User: The target is Protein E6: MDLPETIRDLCELLEASAESIEIPCYFCKKPLDPQDKHRFSVRDLRLTYKDGKPYGSCSRCTRQAARHERETALHTVPVTLHEIELLEGVGIDRIVLRCTNCLKPLAFTEKLAYAQGGFYAIALGNQKYRAVCRYCMRPDGQA

The starting nanobody, numbered sequentially rather than by an antibody scheme, is: EVQLVESGGGLVQAGGSLRLSCVASGIGANLLQMAWYRQPPGNERDWVATITDRRTTYADSVKGRFTVSRDNAKNTLYLQMNSLEPEDTATYYCWDFLRPIWGQGTLVTVSS

Expert: Every structure and binding effect here is computed, not measured.

User: What does Arg99→Asn do in the binder's CDR3?

Expert: Predicted affinity falls sharply. Arg99 makes a backbone hydrogen bond to the target's Arg70, whereas the Asn variant cannot be placed reliably on the target. Asn has the same backbone groups, so that bond alone does not explain the loss. The starting design remains the parent, the best design so far.

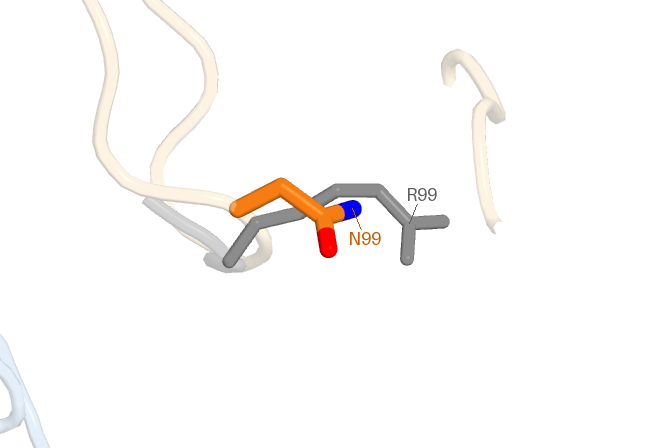
Arg99→Asn, with the old side chain gray and the new one orange; target residues, blue in close-ups, are too distant to appear here. The close-ups each come from a single predicted structure, whose polar contacts are dashed; a bond that most other predictions lack is treated as absent in the text.

User: What about Gln33→Met/Pro100→Thr, in CDR1 and CDR3?

Expert: The pair is expected to hurt badly. Gln33 rests against the target's Phe119 and Tyr120 and hydrogen-bonds to the Tyr120 backbone, while Pro100 meets target Val132. The variant has no dependable binding geometry. Losing the amide or proline's rigidity could matter, but this trial cannot separate them. Neither substitution is kept.

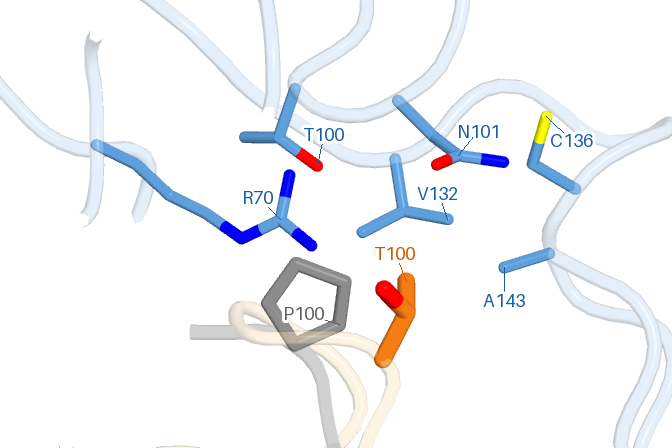
Pro100→Thr, shown with target residues including Asn101, Val132 and Cys136.

User: How does Arg55→His/Trp95→Phe fare?

Expert: It is predicted to strengthen binding. In CDR2, Arg55 only grazes the target's Gln116 and Gly117, while the more compact His settles against Gly117 and hydrogen-bonds to its backbone. In CDR3, Phe95 keeps Trp's contact with target Met137 but gives up Val132. The binder also gains a salt bridge from Glu44 to target Arg138, and packing between Asp53 and target Tyr120. Either substitution could be responsible, and both enter the parent.

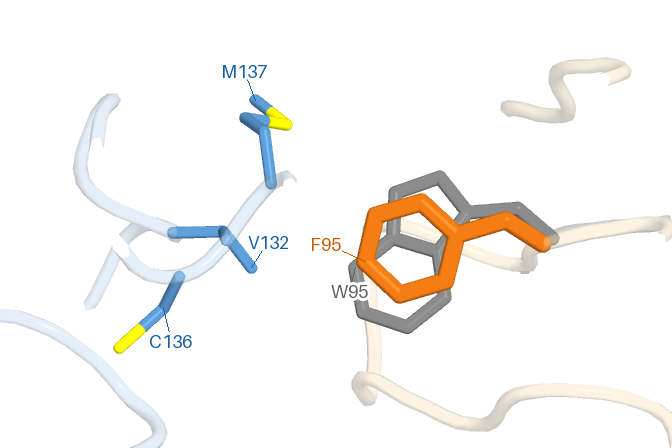
Trp95→Phe beside the target's Val132, Cys136 and Met137.

User: And Asp53→Pro/Arg99→Asn?

Expert: Predicted affinity drops far below the parent's, so both are discarded. In CDR2, Pro53 still touches target Tyr120 but lacks Asp's hydrogen bond to it. Asn99 retains the backbone bond to target Arg70, and the binder's Phe97 loses target Phe119. Pro53 need not be the cause, since Asn99 alone was very unfavorable in the starting design.

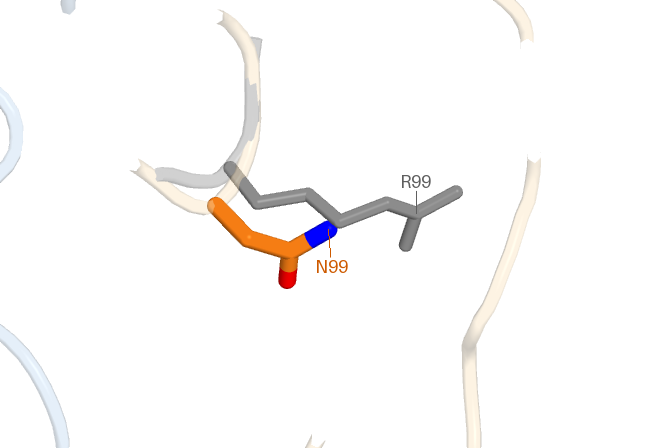
Arg99→Asn, with no target residue near enough to draw.

User: What happens with Thr52→Arg/Arg54→Lys in CDR2?

Expert: This trial is predicted to weaken binding. Thr52 contacts target Phe119, while the longer Arg stretches along Gly118, Phe119 and Tyr120 and hydrogen-bonds to the backbones of Gly117 and Gly118. Arg54 brushes target Gly118, but Lys finds no lasting partner. Meanwhile, the binder's His55 loses both its bond and its packing with target Gly117, suggesting that Arg52 displaces a useful neighbor. The parent stays.

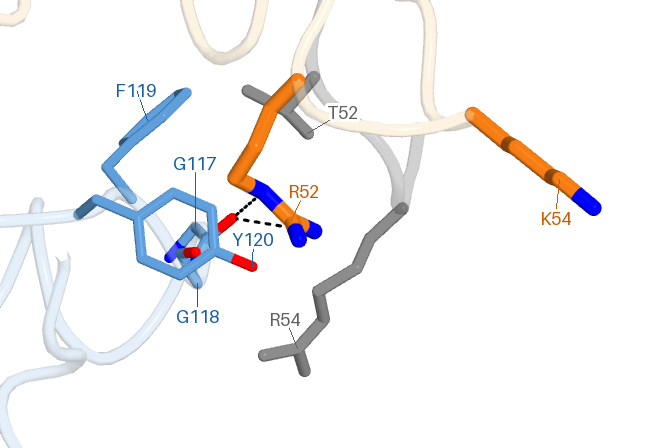
Thr52→Arg/Arg54→Lys with the target's Gly117, Gly118, Phe119 and Tyr120.

User: What is the effect of Phe97→Asn in CDR3?

Expert: Predicted affinity is about unchanged. Phe lies against the target's Phe119 and Met137, whereas the small, polar Asn only skims Tyr114, Tyr120, Val132 and Met137. The binder's Thr52, His55 and Phe95 each lose a packing contact, but His55 picks up target Gly118 and Arg54 hydrogen-bonds to target Tyr120. These changes may offset one another. The parent keeps Phe97.

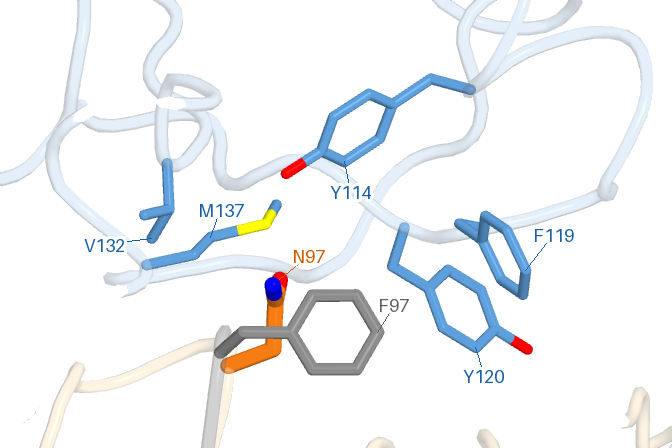
Phe97→Asn among the target's Tyr114, Phe119, Tyr120, Val132 and Met137.

User: Suppose the trial is Phe97→Asn/Leu98→Val?

Expert: Predicted affinity rises, and this becomes the parent. Leu98 contacts the target's Tyr120 and Ile122; the shorter Val sits against Arg70 and Ile122 and makes a backbone hydrogen bond to target Thr100. Asn97 again trades Phe's packing for faint contacts.

The binder also shifts. Its Trp47 reaches target Gly118 and Phe119, and its Thr50 bonds to the Gly118 backbone, while Leu32 leaves target Tyr120, Gln33 leaves target Phe119 and the Glu44 salt bridge breaks. Since Asn97 alone was neutral, Val98 appears to make the difference, though it may depend on Asn97.

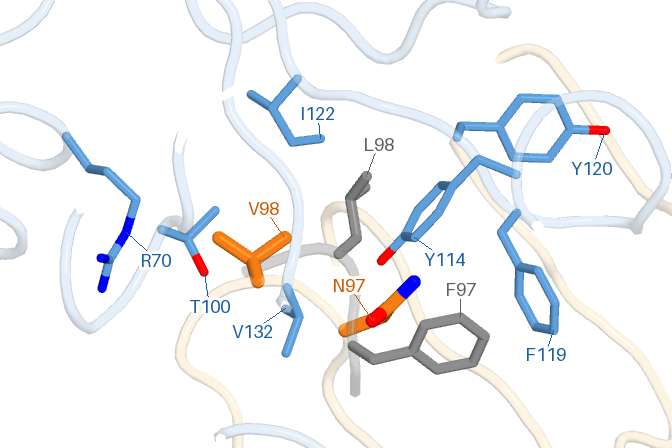
Phe97→Asn/Leu98→Val with target residues including Arg70, Thr100, Tyr120 and Ile122.

User: What comes of Asn30→Ser/Phe95→Trp?

Expert: These substitutions are expected to hurt and are not kept. Neither Asn nor Ser at CDR1 position 30 holds a steady contact. Trp95 adds the target's Phe119 and Val132 to the Met137 contact that Phe makes, but the binder moves: its Trp47 and Thr50 switch from target Gly118 to Gly117, and its Ala35 replaces Trp47 against target Phe119. The larger ring may force a poorer overall fit, although Ser30 cannot be ruled out.

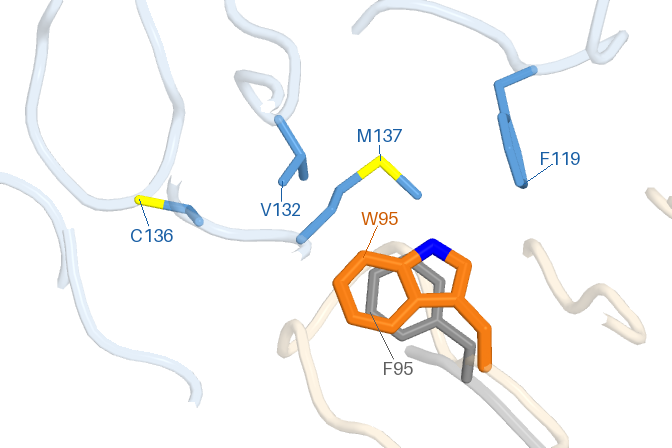
Phe95→Trp near the target's Phe119, Val132, Cys136 and Met137.

User: How about Arg54→Gly/Asn97→Phe?

Expert: The combination is predicted to impair binding. Arg54 lightly touches the target's Val77 and Pro78, and Gly has no stable contact. Phe97 regains target Phe119 and Met137, but the binder's Tyr37 loses Met137, and its Trp47 and Thr50 lose target Gly118. Glycine may loosen CDR2, or the ring may disturb its neighbors. The parent is unchanged.

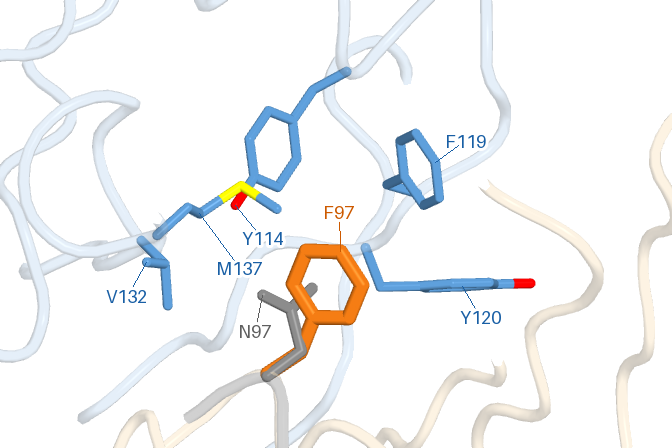
Asn97→Phe with the target's Tyr114, Phe119, Tyr120, Val132 and Met137.

User: What does Thr50→Arg/Arg99→Thr do?

Expert: Predicted affinity falls steeply. In CDR2, Thr50 bonds to the target's Gly118 backbone and touches Tyr120. Arg exchanges both for contact with Phe119, and the binder's Trp47 loses Gly118 too. Thr99 forms a backbone bond to target Arg70, where Arg99 only brushes Arg70, Thr100 and Asn101. Bulk at position 50 or the removal of Arg99 could be responsible, and neither change is retained.

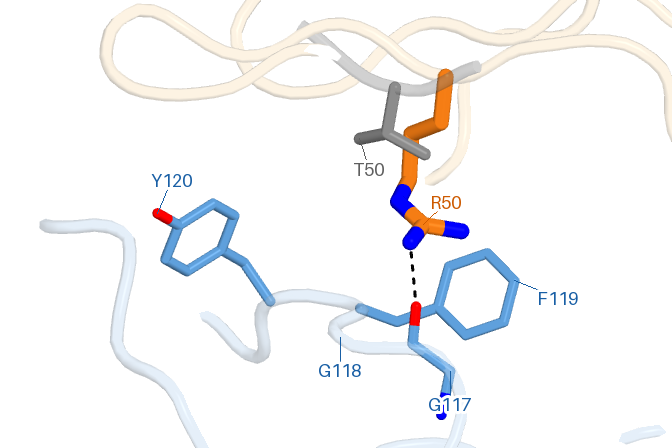
Thr50→Arg beside the target's Gly117, Gly118, Phe119 and Tyr120.

User: And Arg99→Asn alone, on this parent?

Expert: It is again predicted to weaken binding greatly, and is set aside. No trustworthy arrangement of the complex emerges. Arg99's slight contacts with the target's Arg70, Thr100 and Asn101 do not explain such sensitivity. It might support the shape of CDR3 or the binder's charge balance.

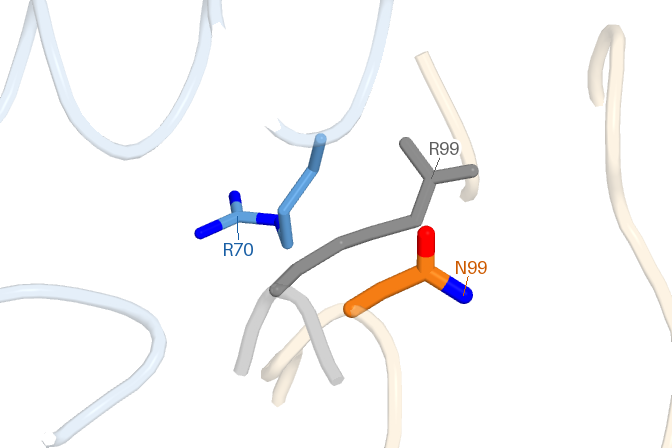
Arg99→Asn with the target's Arg70.

User: What about Asn97→Asp?

Expert: This is expected to hurt severely, so Asn stays. Asn97 sits loosely by the target's Tyr114, Phe119, Tyr120 and Val132, while the Asp variant has no reliable placement. The two side chains are similar in size, so a likely cause is the cost of bringing a negative charge into aromatic, nonpolar surroundings.

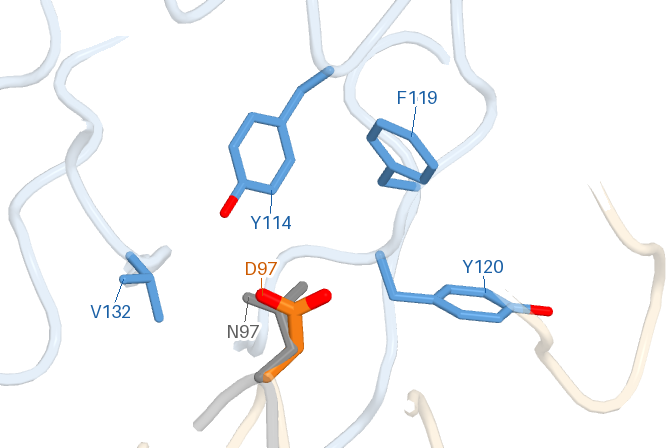
Asn97→Asp among the target's Tyr114, Phe119, Tyr120 and Val132.

User: How does Leu32→Ala in CDR1 turn out?

Expert: A large fall in predicted affinity follows. Leu32 nestles against the target's Pro78 and Ile122, which Ala's methyl group seems too short to reach. The binder's Pro100 also loses target Cys136, and a regained backbone bond from Arg99 to target Arg70 does not compensate. The parent keeps Leu.

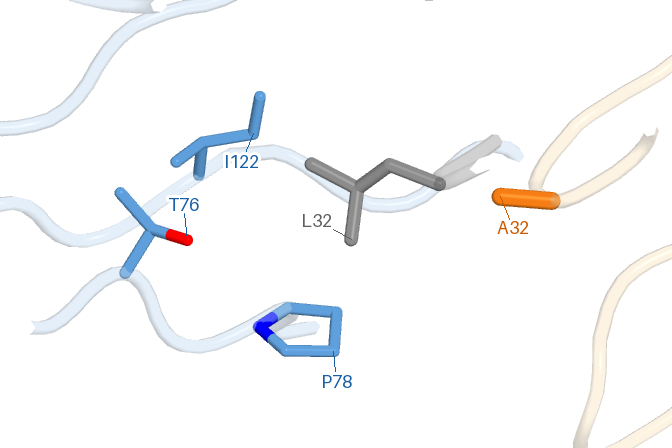
Leu32→Ala near the target's Thr76, Pro78 and Ile122.

User: What happens next door with Gln33→Ile?

Expert: Ile is predicted to improve binding and joins the parent. Gln33 touches target Tyr120 and hydrogen-bonds to its backbone. Ile gives up that bond but fits against Pro78, Tyr120 and Ile122 together. The binder's Trp47 and Thr50 lose their links to target Gly118, so covering this hydrophobic patch appears to be worth more than the contacts surrendered.

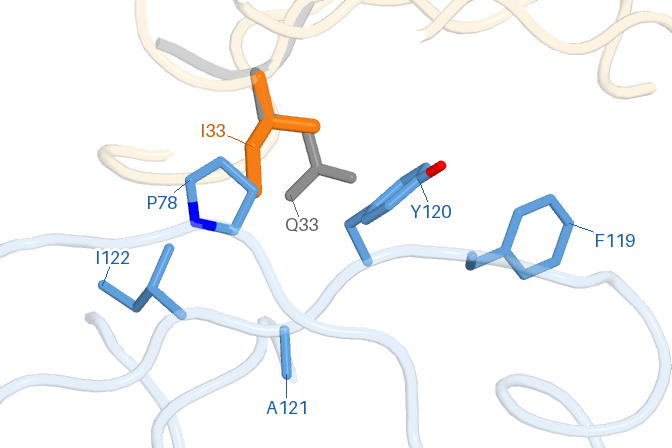
Gln33→Ile with target residues including Pro78, Tyr120 and Ile122.

User: What is the result of Pro100→Val?

Expert: It is predicted to impair binding heavily and is dropped. Pro100 contacts the target's Asn101, Val132 and Cys136, and Val keeps only the latter two. The binder gains a salt bridge from Glu1 to target Arg67 and contact between Trp102 and target Met137, but these are not enough. Proline's ring may hold CDR3 in a shape that Val cannot maintain.

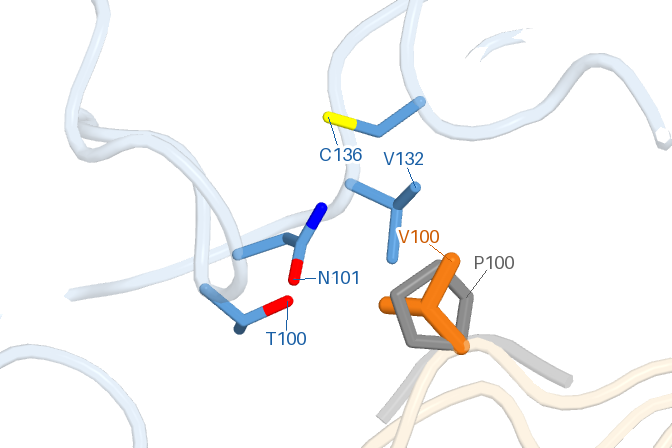
Pro100→Val beside the target's Thr100, Asn101, Val132 and Cys136.

User: And Asn97→Phe by itself?

Expert: Predicted affinity hardly moves, and the parent keeps Asn. Phe replaces glancing contacts with the target's Tyr114, Tyr120 and Val132 by firmer ones with Tyr114, Phe119 and Met137, to no evident benefit. This hints that Gly54 contributed to the loss with Arg54→Gly/Asn97→Phe, although that trial had a different parent.

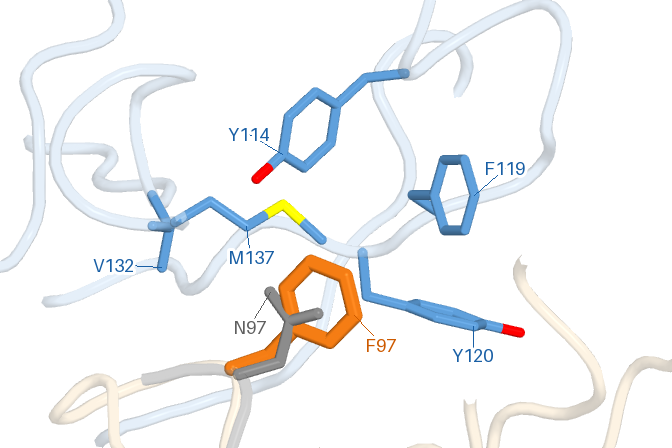
Asn97→Phe amid the target's Tyr114, Phe119, Tyr120, Val132 and Met137.

User: Which design is best overall?

Expert: It is the one carrying Gln33→Ile/Arg55→His/Trp95→Phe/Phe97→Asn/Leu98→Val. Its predicted binding is far better than the starting design's, and its interface is modelled with confidence. Its sequence is: EVQLVESGGGLVQAGGSLRLSCVASGIGANLLIMAWYRQPPGNERDWVATITDRHTTYADSVKGRFTVSRDNAKNTLYLQMNSLEPEDTATYYCFDNVRPIWGQGTLVTVSS

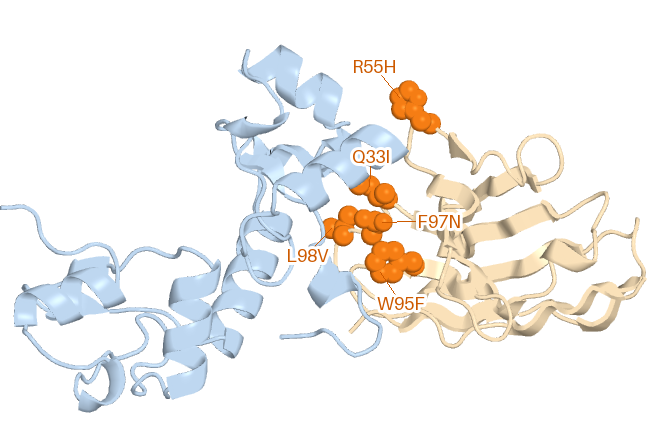
The final complex, with the target pale blue, the binder pale orange and the side chains that differ from the start as orange spheres.

User: What does this target want from a binder?

Expert: The predictions favor hydrophobic coverage of the target's Pro78, Tyr120 and Ile122. The binder's Leu32 and Ile33 supply aliphatic side chains with enough reach, while the compact Thr50, Thr52 and His55 gather around target Tyr120.

In CDR3, they favor a small, branched Val98 against target Arg70 and Ile122, with a backbone bond to target Thr100, and a rigid Pro100 against target Asn101, Val132 and Cys136. Aromatic residues cover much of the rest: Phe95 and framework Tyr37 meet target Met137, and Trp47 meets target Phe119. The binder's Trp102 bonds to the Met137 backbone and joins its Arg45 against target Pro139.

Binder position 97 accepts Asn or Phe, but Asp is strongly disfavored. The predictions also argue against trimming Leu32, replacing Pro100 or removing Arg99, however sparse its contacts look. Arg at 50 or 52 and Trp at 95 are suspect, though seen changing only in paired substitutions. Overall, the predictions favor snug nonpolar packing, and extra contacts or hydrogen bonds do not by themselves raise predicted affinity.